The target was 6-carboxy-5,6,7,8-tetrahydropterin synthase, possibly just one domain of it. The site combined loops carrying charged and aromatic side chains with a leucine-rich helical surface.

Target sequence: MFEIRWERMFDSAHRIYEHEKKCRYLHGHSYRVKVLIRGELEEHGMLVDFGILKSTIHDLLDHKVILYEKDPLVPLLEKAGQKLVVLDRNPTAENLALFIASLIIRNFENVREVEVGVFETPTQSGFVKMTRENFVEVNYKEII

The binder was a 112-residue nanobody, starting from this sequence: EVQLVESGGGLVQAGGSLRLSCVASGITIDGDVLAWYRQPPGNERDWVATIPGGFTFYADSVKGRFTVSRDNAKNTLYLQMNSLEPEDTATYYCWDVDEDIWGQGTLVTVSS

Predicted structure:
């Protein structure tokens, strides 16, 4: 298997929606995402085009508000004209890593394995390793 | 008992200003997303403003004229309304979005 490594920053706001917890404020982050991709080369000798990775991951998430679909803030920010990425789960660092891994596996058939780290700070991150065998779908929608 | 109580409504001339307060009791609002809605006579409730922490968001119809703020130490949400227009006439409600608790409303009437 061949391997590529890709790293990018994006700026987003998010919050964790939980009924029984306090401090449910919207927070802004400069996220760093680190991706390791393993698989087979496609016809043109690339594992994955880096420009396509940028559009698939960075351009989807950058300058967006990322929310859980059950969060009551979703309809309010939609009415406010905000650009949203709405996930089927809370946008924790771990779930963002899962989401990005899911996007990569589902969008690139020649990818066998992916490792994703999402850093909220230099020392605080969520991490996942995903293969085609343990693939987890993360459902989402964009509100633009 | 948990409740939100709006105050500061009344009759004001067009171009005037009014400040609404929403005082919470039985809960703390610190850490909660809060919002203002309004219901014009004979119409549905319309979103006005939301304050999900350090961010503020406004309906297009009130941008630049209204300012939402909070004082967590006083357990109070505010709406500063400037350059009032007759179209701003409504009952104004505060909402703790995370707890799903509404106030009973305060009437604002803007006359020509």
């Amino acid at each position: 298997m061949f391997e590529i490594r890709w790293e990018r920053m994006f700026d987003s706001a998010h919050r964790i929606y939980e009924h029984e917890k306090k401090c449910r404020y919207l927070h802004g982050h400069s996220y760093r995402v680190k991706v390791l991709i393993r698989g087979e080369l496609e016809e043109h000798g690339m594992l994955v085009d880096f420009g396509i990775l940028k559009s698939t991951i960075h351009d989807l998430l950058d300058h967006k508000v990322i929310l859980y679909e059950k969060d009551p803030l979703v309809p309010l920010l939609e009415k406010a004209g905000q650009k949203l990425v709405v996930l089927d789960r809370n946008p924790t660092a771990e779930n963002l890593a899962l989401f990005i891994a899911s996007l990569i596996i589902r969008n690139f058939e020649n990818v066998r394995e992916v490792e994703v780290g999402v850093f909220e700070t230099p020392t605080q991150s969520g991490f996942v390793k995903m293969t085609r065998e343990n693939f987890v779908e993360v459902n989402y929608k964009e509100i633009i | 008992e948990v409740q939100l109580v709006e105050s500061g409504g009344g009759l004001v001339q067009a171009g005037g200003s009014l400040r609404l307060s929403c005082v919470a009791s039985g809960i703390t609002i610190d850490g909660d997303v809060l919002a203002w809605y309004r219901q014009p006579p004979g119409n549905e409730r319309d979103w006005v403003a939301t304050i999900p922490g350090g961010f503020t968001f406004y309906a297009d119809s009130v941008k630049g004229r209204f300012t939402v703020s909070r004082d967590n130490a006083k357990n109070t949400l505010y709406l500063q309304m400037n350059s009032l227009e007759p179209e701003d006439t409504a009952t104004y409600y505060c909402w703790d979005v995370d707890e799903d608790i509404w106030g009973q409303g305060t009437l604002v009437t803007v006359s020509s």

Residues are numbered sequentially along each chain, not by an antibody scheme. Every binding verdict here rests on a predicted structure, and nothing was measured.

The starting design served as the current lead. Its CDR1 lay along target R24 and Y25, while CDR2 covered L26. Framework and CDR3 residues met the helical patch around target L76, and acidic CDR3 side chains paired with target R15 and R24.

Predicted affinity following T28D and T50R turned out far lower. Binder T28, in CDR1, had only grazed target K22, and T50, in CDR2, had grazed L73 and L76. The mutant had no reliable pose. A long, charged arginine would plausibly sit badly against leucines, but neither edit was tested alone.

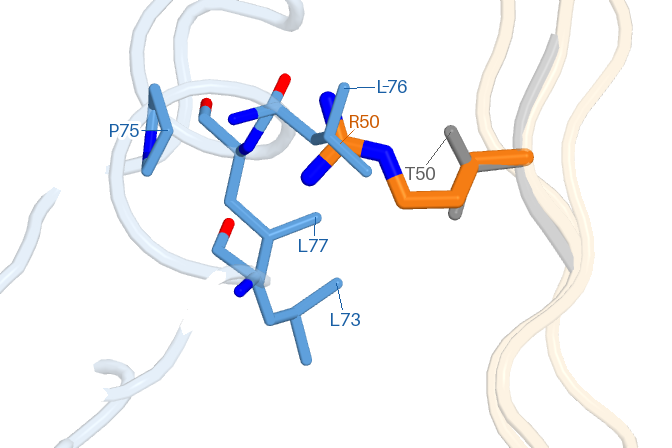
T50R near target L73, L76 and L77, with the mutant overlaid on the earlier pose, the old side chain gray, the new one orange and target residues blue. Throughout, dashed lines are the polar contacts of just the one model drawn; the text follows the consensus of the predictions, so the two can differ.

The mutant with D32G, T50A and D98E was set against the current lead, and its modelled binding was far inferior. Binder D32 in CDR1 had formed a salt bridge with target R24, and D98 in CDR3 had bridged both R15 and R24. Glycine removed one charge, glutamate lengthened the other's reach, and alanine offered the leucines less surface. With no trustworthy pose, the cause stayed open.

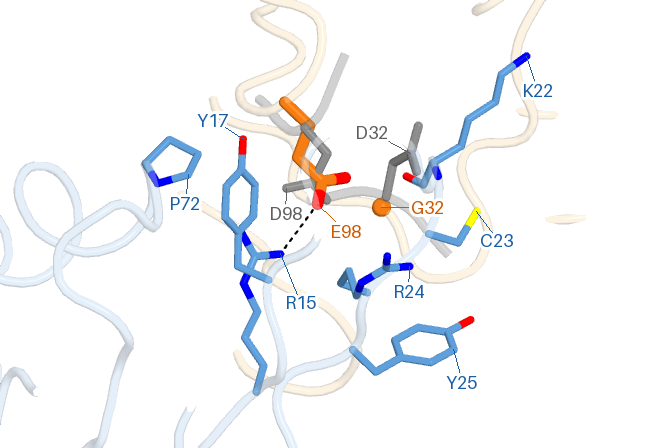
D98E and D32G, with target residues including R15 and R24.

Introduced into CDR3, V97F severely compromised the predicted affinity. Binder V97 had rested against target P72 and L76, and the mutant could not be placed with confidence. Phenylalanine is hydrophobic too, so its bulk was the likelier problem.

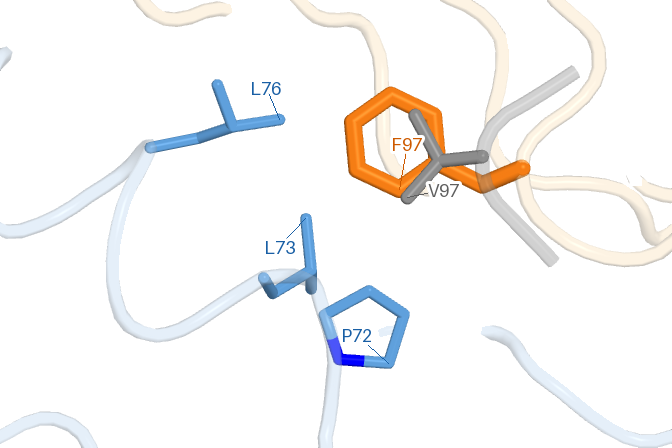
V97F beside target P72, L73 and L76.

Between the CDR1 mutant with D32E and V33Q and the current lead, the computed advantage went heavily to the lead. Binder D32 had paired with target R24, while V33 had brushed R15, R24 and L73. Both replacements were longer and may have crowded the loop, though no dependable pose emerged to show it.

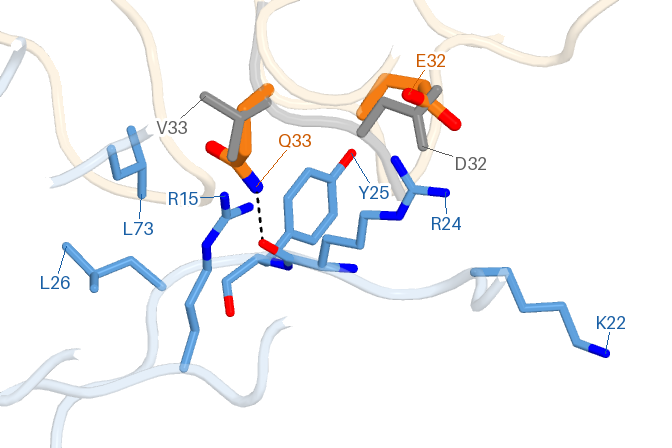
V33Q and D32E near target R15, R24 and L73.

Tighter binding was computed for T50I. Where threonine had hardly reached target L73 and L76, isoleucine packed against L76. It keeps threonine's branched shape but trades the hydroxyl for more hydrocarbon, which probably suited the leucine surface. In the framework, binder D46 gained a salt bridge with target K79, and Y37 lost its contact with L76. This mutant became the current lead.

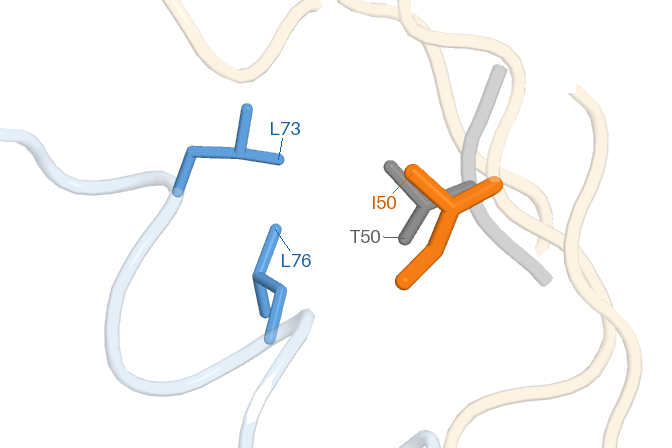
T50I beside target L73 and L76.

Predicted affinity following V97F, now alongside I50, turned out much lower. Valine's fit against target P72 and L76 again gave way to an uncertain pose. The same result in two backgrounds supported the inference that an aromatic ring was too large here.

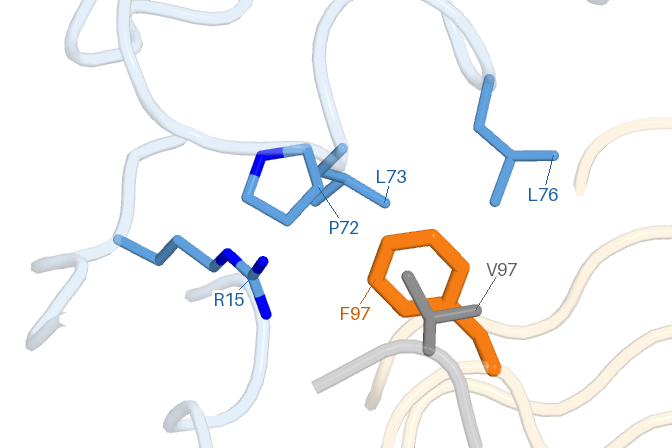
V97F with target R15, P72, L73 and L76.

Set against the current lead, the G31T mutant was far inferior in modelled binding. The backbone of binder G31, in CDR1, had hydrogen-bonded to target Y25 and to the backbone of R24. Threonine packed against Y25 but made neither bond. Binder D30 now bonded to Y25 through backbone, N72 lost its bond to Y25, and F55 left target H27. Branching so close to the main chain may have disturbed the loop's alignment.

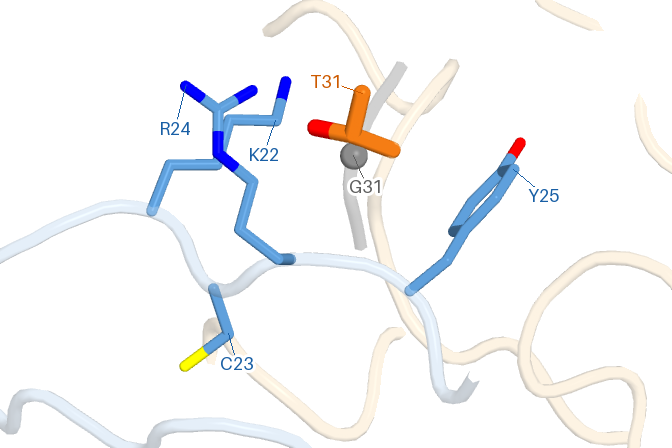
G31T along target K22, C23, R24 and Y25.

Introduced together, D30H, V33P and F57L improved the predicted affinity. Binder H30 gave up aspartate's hydrogen bond to target Y25, only skimming it and K22. P33 packed against R24 and L73, which valine had just brushed. In CDR2, L57 lay against target A80 and Q82, whereas phenylalanine had covered L26, L77 and Q82.

Elsewhere, binder P52 picked up target L77, G31 gained a backbone-to-backbone bond with Y25, and D98 came near the like-charged target D71. The F55 contact with H27 and the N72 bond to Y25 were lost. Proline may have steadied CDR1, but no single edit could be credited. All three were carried forward.

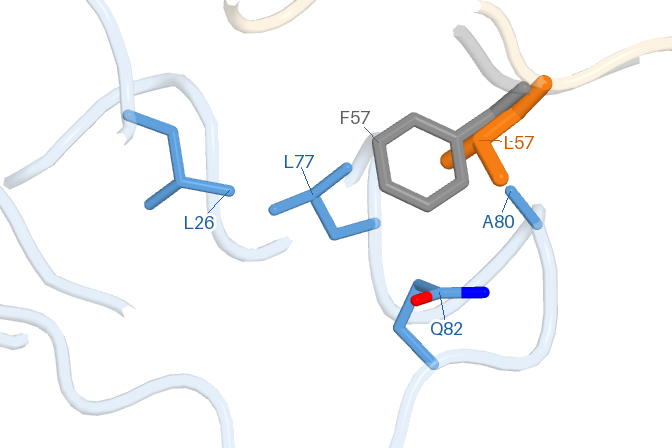
F57L among target L26, L77, A80 and Q82.

Between the mutant with D32N and E99R and the current lead, the computed advantage went to the mutant. Binder D32 and CDR3's E99 had each formed a salt bridge with target R24. Now N32 scarcely touched R24 and Y25, and R99 put a positive charge near R24. Also lost were G31's new bond with Y25, P33's packing on L73 and framework R70's packing on Y25. The contacts did not explain the gain, but both edits joined the current lead.

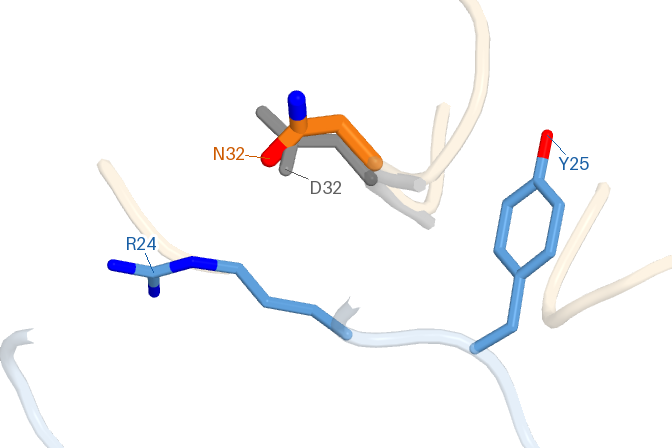
D32N beside target R24 and Y25.

Much weaker binding was computed for P52I with F55V, both in CDR2. Binder P52 had made a backbone hydrogen bond with target L26 and nestled against L26, L73 and L77, while F55 also covered L26. No convincing pose remained. Losing proline's constraint or the aromatic surface could each have mattered, even though the replacements were hydrophobic.

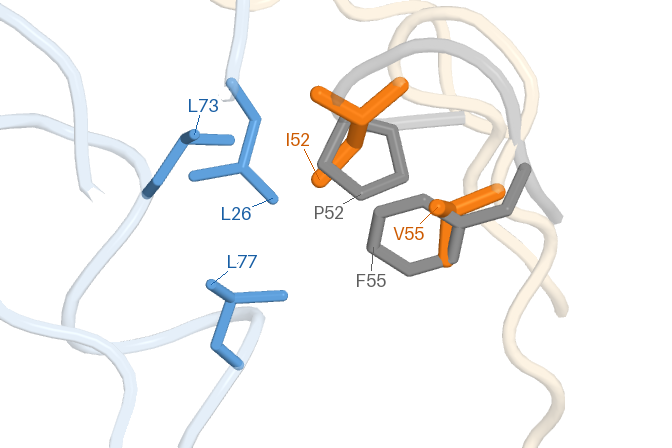
P52I and F55V with target L26, L73 and L77.

Predicted affinity following G31R turned out essentially unchanged. Arginine kept the backbone bond with target R24, lost the one to Y25 and packed against C23, while binder P33 regained L73. Position 31 could therefore hold a long side chain. Unlike threonine, arginine is unbranched near the backbone, which may have let the R24 bond survive. The current lead kept its glycine.

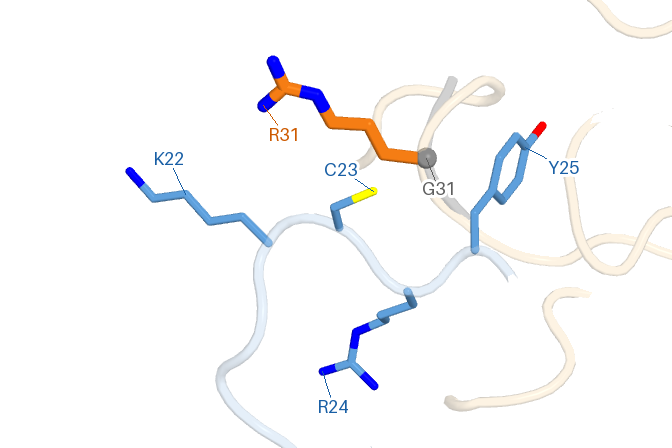
G31R along target K22, C23, R24 and Y25.

Set against the current lead, the D98N mutant showed far inferior modelled binding. Aspartate had bridged target R15 and R24 and packed against R24, whereas asparagine kept only a hydrogen bond to R15. New packing of binder N32 on target C23 did not compensate, nor did relief of the like-charge pairings at binder positions 98 and 99. Because the two side chains are nearly the same size, the negative charge was probably what mattered.

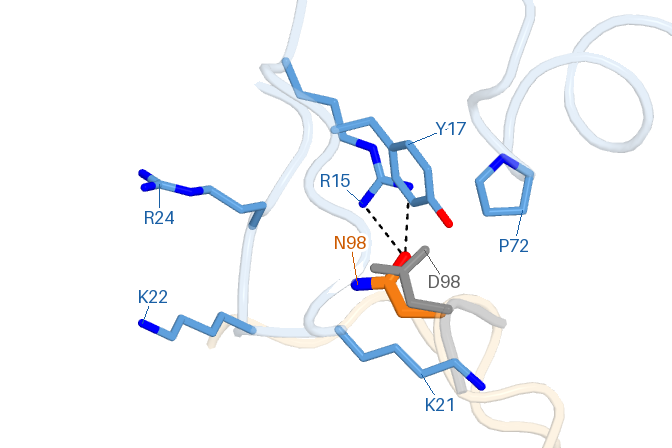
D98N among target residues including R15, Y17 and R24.

Introduced together, G31F and N32E compromised the predicted affinity. Binder F31 kept the backbone bond with target R24 and packed against C23 and Y25, but lost glycine's bond to Y25. E32 restored a salt bridge with R24, which asparagine had hardly touched. These seemingly helpful contacts did not account for the decline, and neither edit was isolated.

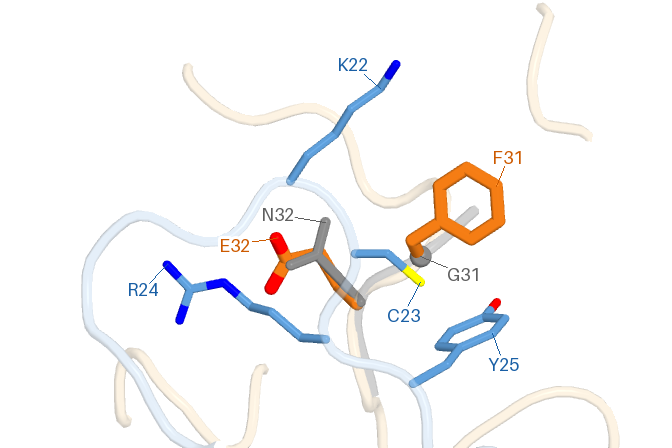
G31F and N32E along target K22, C23, R24 and Y25.

Between the mutant with G31M and D98T and the current lead, the computed advantage lay strongly with the lead. Binder M31 lost both backbone bonds and merely skimmed target C23, R24 and Y25. T98 exchanged the salt bridges for a hydrogen bond to R15 and packing against Y17 and C23. Binder P52 also left L73, and R99 no longer lay near R24. Losing the charge fitted the D98N result, though methionine may have contributed.

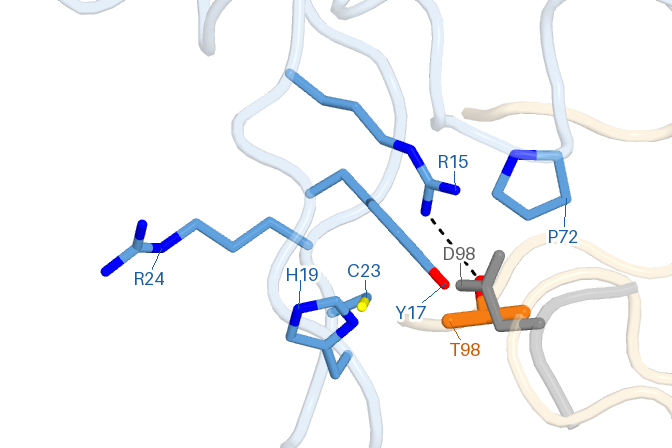
D98T among target residues including R15, Y17, C23 and R24.

Far weaker binding was computed for P52A with V97K, and the nanobody took a different pose. Binder A52 lay against target G28 and H29 instead of L26, L73 and L77, and K97 met H27 instead of P72 and L76. Shrinking one hydrophobic contact and charging another plausibly removed support for the original pose.

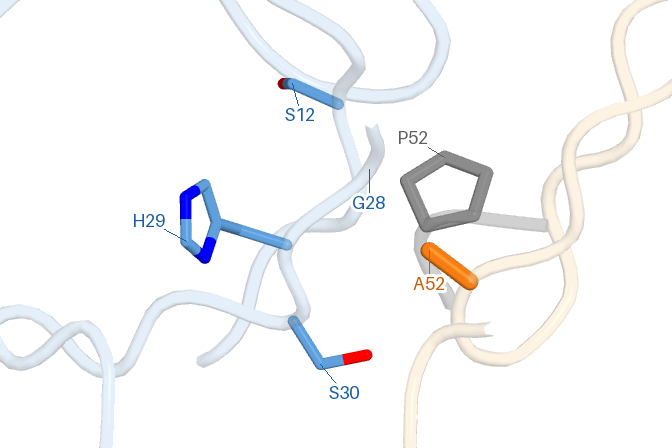
P52A near target S12, G28, H29 and S30, with the old binder overlaid on the new pose.

The best design overall carried D30H, D32N, V33P, T50I, F57L and E99R. It had a confidently modelled interface and was predicted to bind far better than the start.

Final sequence: EVQLVESGGGLVQAGGSLRLSCVASGITIHGNPLAWYRQPPGNERDWVAIIPGGFTLYADSVKGRFTVSRDNAKNTLYLQMNSLEPEDTATYYCWDVDRDIWGQGTLVTVSS

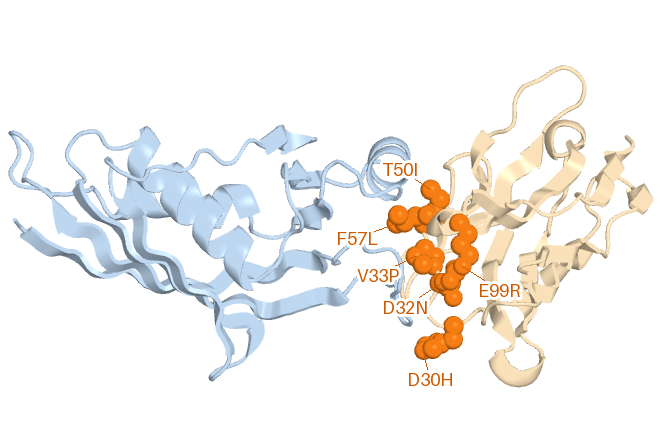
The final complex, with the target pale blue, the binder pale orange and side chains that differ from the start as orange spheres.

For this target, the predictions favored compact hydrophobic side chains against the leucines: binder I50 and V97 at target L76, and P52 at L26, L73 and L77. Binder W47, F55, L57 and W95 completed that surface, with D46 pairing with target K79. Along the target loop, they favored aspartate at binder position 98 to engage R15 and R24, and backbone pairing with R24 at position 31, where glycine served and arginine was tolerated. P33 packed alongside and R70 bonded to Y25, although P33 and L57 were only tested within a group of edits.

The predictions disfavored phenylalanine at binder position 97, threonine at 31 and neutralizing D98. Mutants that replaced P52 or put a charge at 50 or 97 also fared badly, always with another edit present. Extra salt bridges to target R24 were no guide to predicted affinity, since those from positions 32 and 99 could be given up together while D98 remained.